# Substitutions in a minibinder against an archaeal transcriptional regulator

The target was a winged helix-turn-helix transcriptional regulator from Archaea.

Target sequence: MDWQIVAWVKRGKRRKSVLEYISKSSGPVSTNEMKKSLKIAISQASATLKELRQKGLVECLNPNDKIGKLYRIKEKGKNLSKWMN

Starting minibinder sequence: SQLRQLINTVDEFLRGEDDPKGRRALRQLRAALAGDPAAALSARELADIARFIAEGVIRQMNGSPEIQREFRAMMRELARAAELRRLGLISN

Folding the sequences together gives this model.
Amino acid sequence: MDWQIVAWVKRGKRRKSVLEYISKSSGPVSTNEMKKSLKIAISQASATLKELRQKGLVECLNPNDKIGKLYRIKEKGKNLSKWMN
Amino acid sequence: SQLRQLINTVDEFLRGEDDPKGRRALRQLRAALAGDPAAALSARELADIARFIAEGVIRQMNGSPEIQREFRAMMRELARAAELRRLGLISN
């Protein structure tokens, strides 16, 4: 387990919320779904998903698309989400 | 270095810790890992500090028993590294 990343996610309310939401989703998640479900701005959802992707916790299924990006949790993200409520 | 990674891990937990007792414990462990002469903590005191931090984080995270064991083990390794640093047996 990468404990430095665990601590990094633990200290960020949006990081926890987005990661938890994606981990419970049965399919890929869009930024619009995040906005609606978590009541956060699109820019906040996008920035958080970018950070989580850079840490290897989520993946973008269509990285070459300019719009309509879809995200899914990676195994590292699933394991990390089990550490947090 | 490995010691630098341990200090960075403690710093990341410290950035997210709001409880004054938890912050103090993390600062003590961080200072010991950094080789601060003013952090003259015994092996027993370092172990107690590490256990205090571990139980506090586990209460917040509510992970599985396996994950809790892994975290407690990591905290014991930090206390061990801090002791070795104090004894001059490792350096950054």
């Amino acid at each position: 387990m990468d404990w430095q990343i665990v601590a990094w996610v633990k200290r960020g309310k949006r990081r926890k919320s987005v990661l938890e939401y994606i981990s419970k989703s049965s399919g890929p998640v869009s930024t619009n779904e995040m906005k609606k479900s978590l009541k956060i701005a699109i820019s906040q959802a996008s920035a958080t998903l970018k950070e989580l992707r850079q840490k290897g916790l989520v993946e973008c299924l269509n990285p070459n698309d300019k719009i309509g990006k879809l995200y899914r949790i990676k195994e590292k993200g699933k394991n990390l989400s089990k550490w947090m409520n | 270095s490995q010691l630098r990674q341990l200090i960075n891990t403690v710093d990341e937990f410290l950035r997210g810790e709001d409880d004054p007792k938890g912050r103090r414990a993390l600062r003590q462990l961080r200072a010991a890992l950094a080789g601060d002469p003013a952090a003259a903590l015994s092996a027993r005191e370092l172990a107690d500090i590490a256990r205090f931090i571990a139980e506090g984080v586990i209460r917040q995270m509510n992970g599985s028993p396996e994950i809790q064991r892994e975290f407690r083990a990591m905290m014991r390794e930090l206390a061990r590294a801090a002791e070795l640093r104090r004894l001059g047996l490792i350096s950054n």

However plausible they seem, all structures and binding effects here were computed, not measured.

## Design 1: Gly16Ala

Gly16Ala added a methyl group in the binder's first helix, where glycine grazed target Lys10 and Arg11. Judged against the start, it greatly diminished predicted binding. No reliable complex emerged, perhaps because this close approach left no room for a side chain.

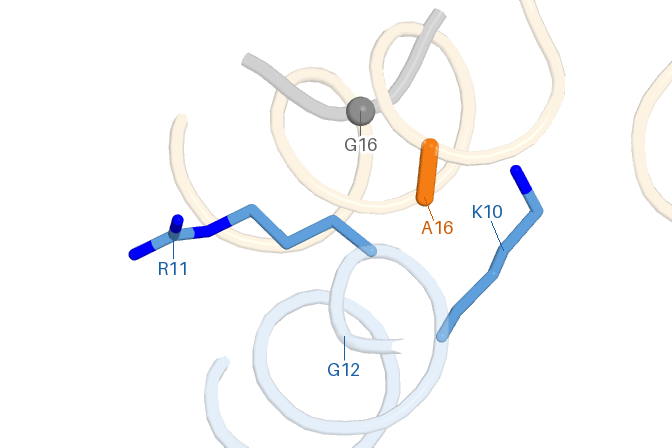
Gly16Ala laid onto the earlier pose, with the old residue gray, the new one orange, and target Lys10, Arg11 and Gly12 blue. Throughout, dashed lines are the polar contacts of just the one model drawn; the text goes by what most predictions agree on, which may be fewer bonds.

## Design 2: Thr9Gln

Thr9Gln lengthened a first-helix residue that rested against target Trp3. The substitution was predicted to be highly unfavorable for binding. The binder could not be placed with confidence, suggesting that a long polar side chain fitted poorly beside the tryptophan ring.

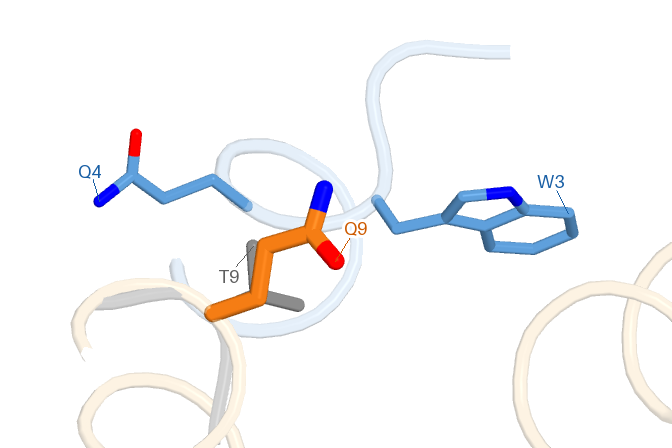
Thr9Gln laid onto the earlier pose, beside target Trp3 and Gln4.

## Design 3: Gly22Leu

Gly22Leu replaced a second-helix glycine that had no lasting target contact. With leucine in place, predicted affinity rose, and this became the best design so far.

Leu22 also stayed off the target, but binder Glu17 gained a salt bridge to target Lys10, and binder Met61 packed against that lysine. Less helpfully, binder Glu12 left target Ala7 and Trp8, and binder Arg15 neared the similarly charged target Arg11. Leucine favors helices more than glycine does, so it may have steadied the fold.

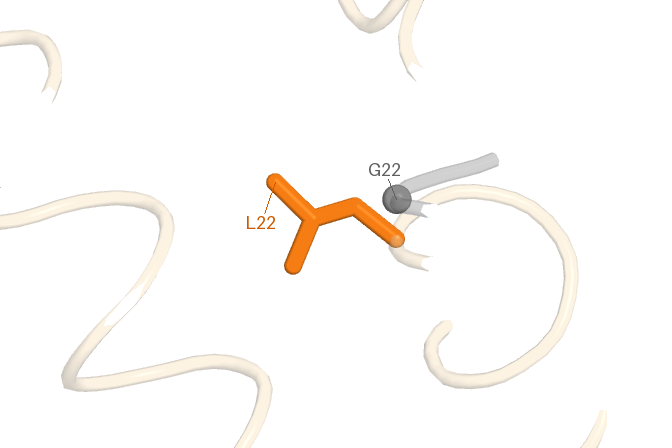
Gly22Leu, with no target residue near enough to draw.

## Design 4: Thr9Val

Thr9Val swapped a hydroxyl for a methyl on a residue that now only brushed target Trp3 and Gln4. Afterward, the target was predicted to be bound about as well as by the best design so far, and Thr9 stayed. Valine packed against both residues, and binder Glu12 regained target Ala7 and Trp8. A compact, branched shape apparently mattered more than the hydroxyl.

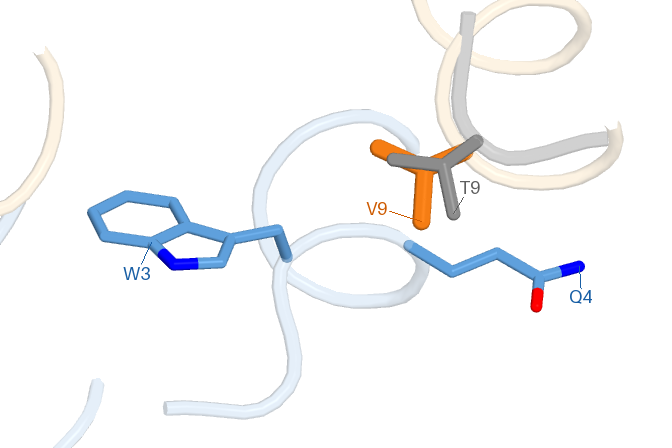
Thr9Val beside target Trp3 and Gln4.

## Design 5: Met74Ile

Met74Ile altered a fourth-helix residue lying against target Trp3. Compared with the best design so far, it sharply reduced modelled binding. No dependable pose was found. Both residues are hydrophobic, but isoleucine branches next to the backbone and may have crowded the helix or failed to reach the ring.

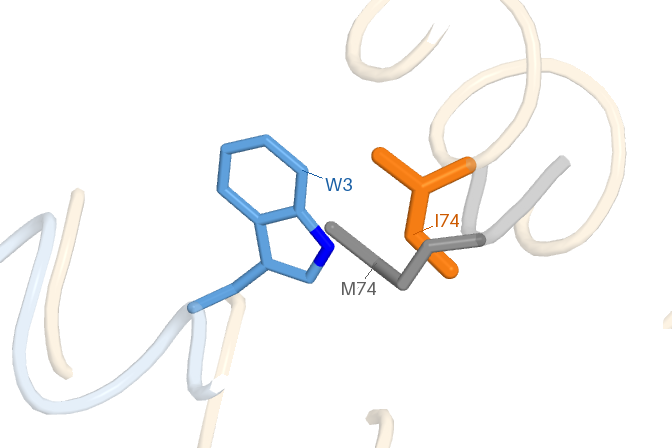
Met74Ile beside target Trp3.

## Design 6: Gly16Leu

Gly16Leu put a bulky side chain where glycine skimmed target Lys10 and Arg11. It was strongly unfavorable for computed binding. Like alanine, leucine gave no trustworthy complex, strengthening the inference that this position lacked space.

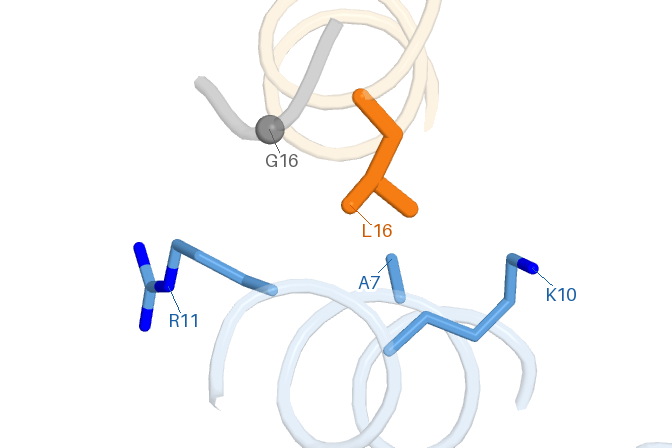
Gly16Leu near target Ala7, Lys10 and Arg11.

## Design 7: Ile67Gln

Ile67Gln introduced an amide in the fourth helix, where isoleucine leaned on target Lys82 and Trp83. When it went into the binder, predicted affinity fell. Glutamine kept the Trp83 contact and hydrogen-bonded to the backbone of target Asn79, while binder Thr9 bonded to target Gln4. Packing against Lys82 disappeared, however, and the new bonds probably could not repay the loss of hydrophobic contact.

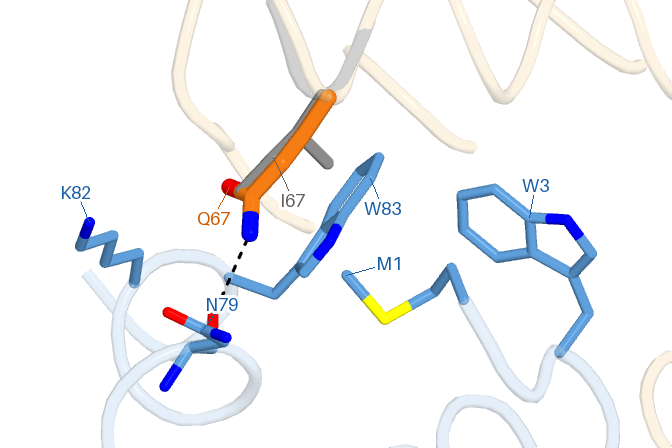
Ile67Gln among target Met1, Trp3, Asn79, Lys82 and Trp83.

## Design 8: Asn62Tyr

Asn62Tyr enlarged a binder loop residue that lightly touched target Trp83 and Asn85. Following the substitution, the target was expected to be bound less well than by the best design so far. Tyrosine merely grazed Asn85, although binder Glu12 recovered target Ala7 and Trp8. These contacts did not explain the decline.

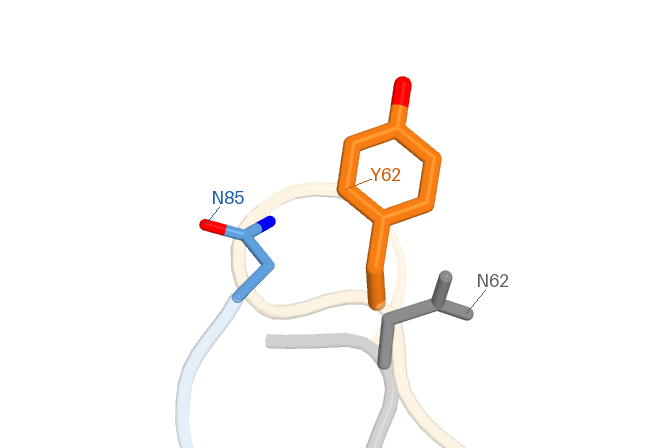
Asn62Tyr beside target Asn85.

## Design 9: Gly56Ala

Gly56Ala changed a third-helix position with no persistent target contact. Against the best design so far, it made little difference to predicted binding and was not kept. Alanine likewise stayed clear of the target, and its methyl seemed easily accommodated.

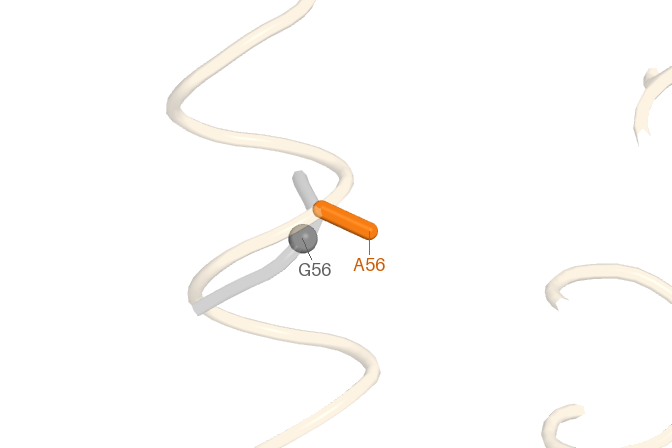
Gly56Ala, with no target residue close enough to show.

## Design 10: Asn62Gln

Asn62Gln extended by one carbon the loop side chain that brushed target Trp83 and Asn85. It was roughly neutral for modelled binding, so Asn62 remained. Glutamine only skimmed Trp83, and binder Arg15 lost its close charge approach to target Arg11. Either amide appeared acceptable here.

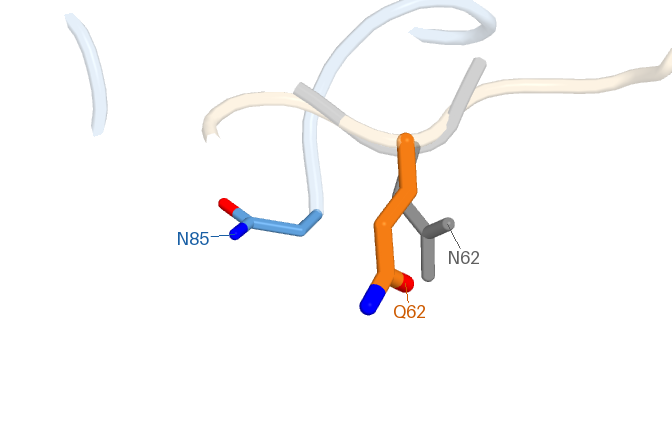
Asn62Gln near target Asn85.

## Design 11: Phe13Met

Phe13Met removed a first-helix ring that sat against target Trp3 and Ala7. With methionine there, predicted affinity dropped steeply. No convincing bound arrangement emerged. A flexible chain probably could not reproduce the ring's broad, rigid packing surface.

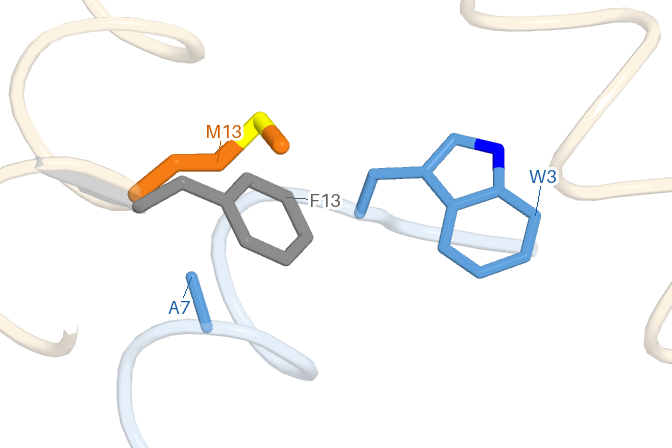
Phe13Met laid onto the earlier pose, beside target Trp3 and Ala7.

## Design 12: Ile67Asp

Ile67Asp placed a negative charge where isoleucine met target Lys82 and Trp83. Afterward, the target was predicted to be bound far more weakly than by the best design so far. The binder's placement became uncertain. Despite the nearby lysine, stripping water from a short carboxylate was probably too costly.

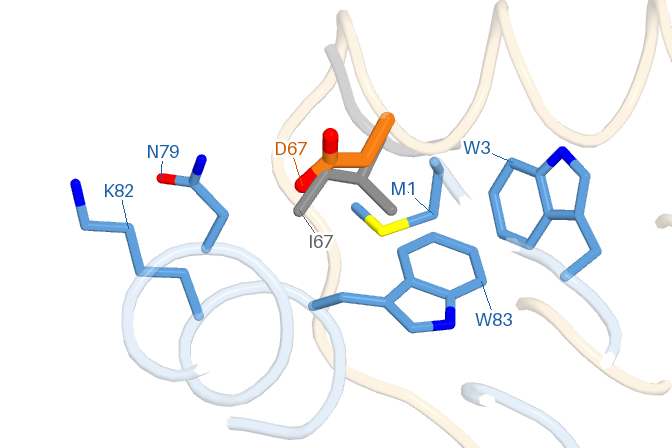
Ile67Asp among target Met1, Trp3, Asn79, Lys82 and Trp83.

## Design 13: Ile67Tyr

Ile67Tyr brought an aromatic ring to the same site on target Lys82 and Trp83. Relative to the best design so far, it left computed binding essentially unchanged, and Ile67 stayed. Tyrosine preserved both contacts, reached target Met1 and hydrogen-bonded to the backbone of target Asn79. Ample nonpolar surface seemed to be the requirement, with the extra contacts bringing no clear gain.

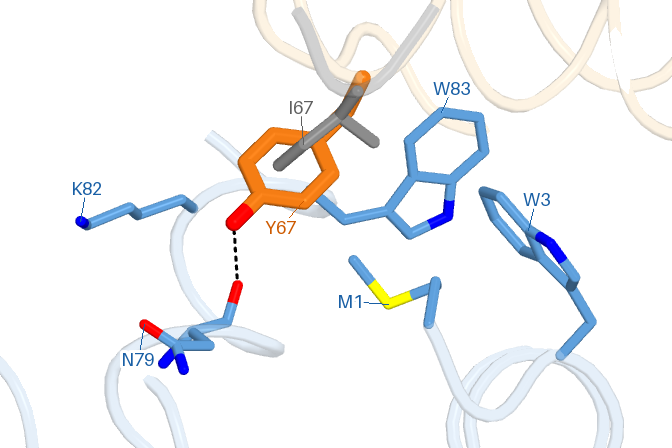
Ile67Tyr among target Met1, Trp3, Asn79, Lys82 and Trp83.

## Design 14: Val57Trp

Val57Trp enlarged a third-helix residue in glancing contact with target Lys10 and Trp83. It was very unfavorable for predicted binding. No reliable pose resulted, possibly because the large indole ring pushed the surfaces apart or disrupted the binder's own packing.

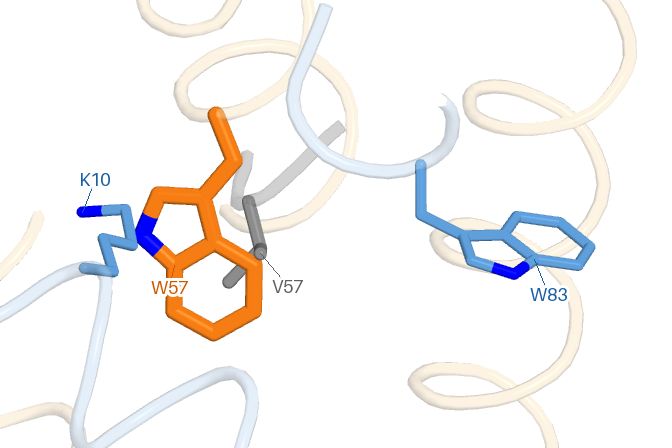
Val57Trp near target Lys10 and Trp83.

## Design 15: Met74Tyr

Met74Tyr set a ring where methionine lay against target Trp3. Once it was introduced, predicted affinity rose, and Tyr74 joined Leu22 in the best design so far.

Tyrosine still packed against Trp3, perhaps offering a better-matched flat surface. Changes elsewhere may also have helped: binder Thr9 settled against target Gln4, binder Glu12 regained target Ala7 and Trp8, and the charges of binder Arg15 and target Arg11 separated.

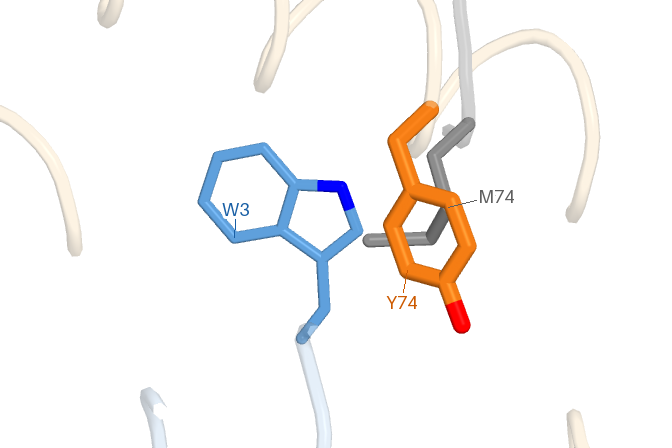
Met74Tyr beside target Trp3.

## Design 16: Phe13Leu

Phe13Leu shrank the residue now resting on target Ala7 and Lys10. Following this change, the target was expected to be bound less well than by the best design so far. Leucine retained only Ala7, and binder Glu12 lost target Gln4. As with methionine, hydrophobicity alone seemed insufficient to replace the ring.

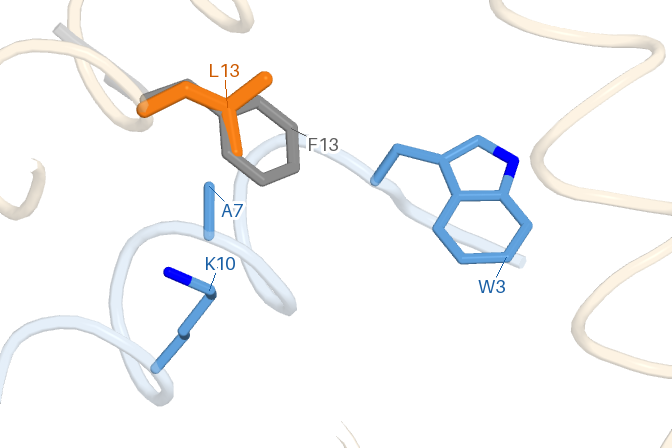
Phe13Leu near target Trp3, Ala7 and Lys10.

## Design 17: Arg15Lys

Arg15Lys exchanged positive residues in the first helix, alongside target Arg11. Judged against the best design so far, it conferred no appreciable change in predicted binding, and Arg15 was retained. Lysine kept the packing but brought its charge near Arg11, apparently at little cost.

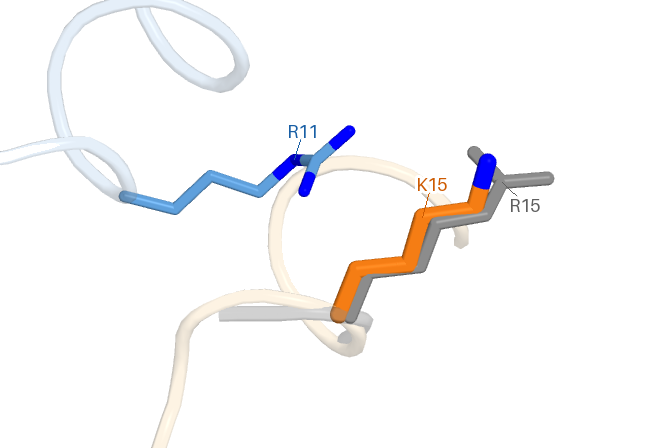
Arg15Lys beside target Arg11.

## Design 18: Asn62Gln

Asn62Gln was now made with Tyr74 present, while the loop asparagine still grazed target Trp83 and Asn85. It was again about neutral for computed binding and was not adopted. Glutamine touched only Trp83, faintly, suggesting that the side chain contributed little directly.

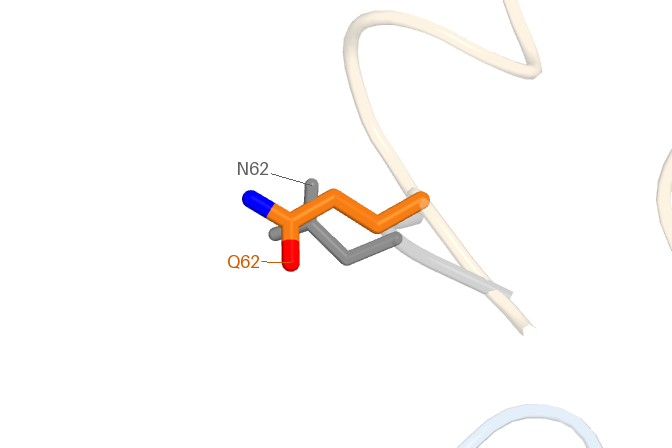
Asn62Gln, with no target residue near enough to draw.

## Design 19: Gly63Ala

Gly63Ala added a methyl to a loop glycine that just reached target Trp83. With alanine in the binder, predicted affinity rose, and the substitution was kept.

Ala63 packed against Trp83, binder Asn62 formed a backbone-to-backbone hydrogen bond with target Asn85, and binder Glu70 bonded to the backbone of target Met1. Binder Met61 shifted from target Lys10 to Trp3, while binder Glu12 lost target Gln4. The methyl may have both filled a small gap and restrained the loop.

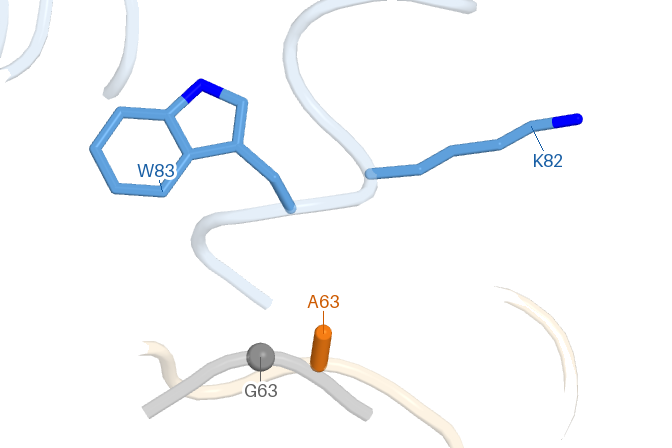
Gly63Ala near target Lys82 and Trp83.

## Gly22Leu, Gly63Ala and Met74Tyr together

The best design overall carried these three substitutions. It was predicted to bind far better than the start, with a confidently modelled interface.

Final sequence: SQLRQLINTVDEFLRGEDDPKLRRALRQLRAALAGDPAAALSARELADIARFIAEGVIRQMNASPEIQREFRAYMRELARAAELRRLGLISN

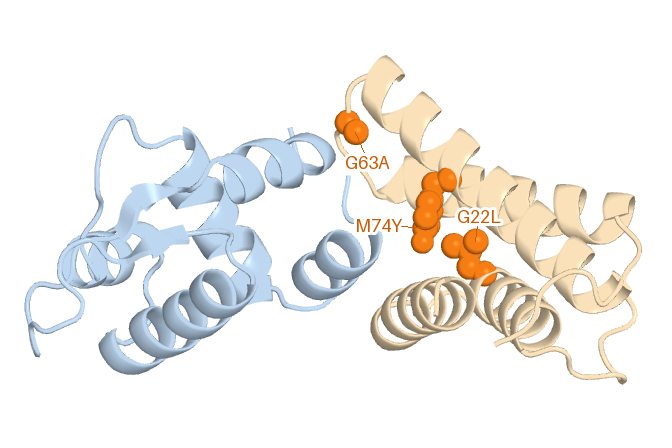
The final complex, with the target pale blue, the binder pale orange, and Gly22Leu, Gly63Ala and Met74Tyr as orange spheres.

## What the predictions favored for this target

The predictions favored close, largely nonpolar packing around two target tryptophans. Binder Thr9, Met61, Glu70, Phe71 and Tyr74 surrounded Trp3, while Ala63 and Ile67 covered Trp83. Binder Phe13 rested on target Ala7. Polar contacts included a salt bridge from binder Glu12 to target Arg11 and a hydrogen bond from binder Gln60 to target Lys10.

Among the binder residues tried, the preferences were aromatic rings at 13 and 74, compact threonine or valine at 9, isoleucine or tyrosine at 67, and an amide at 62. Glycines needed individual judgment: 16 was best left alone, 56 tolerated alanine, 63 benefited from it, and 22 preferred leucine despite lying outside the interface.

The predictions argued against side chains at 16, great bulk at 57 or 62, glutamine at 9 or 67, aspartate at 67, isoleucine at 74, and losing the ring at 13. Overall, a well-fitted side chain appeared to count for more than an added hydrogen bond.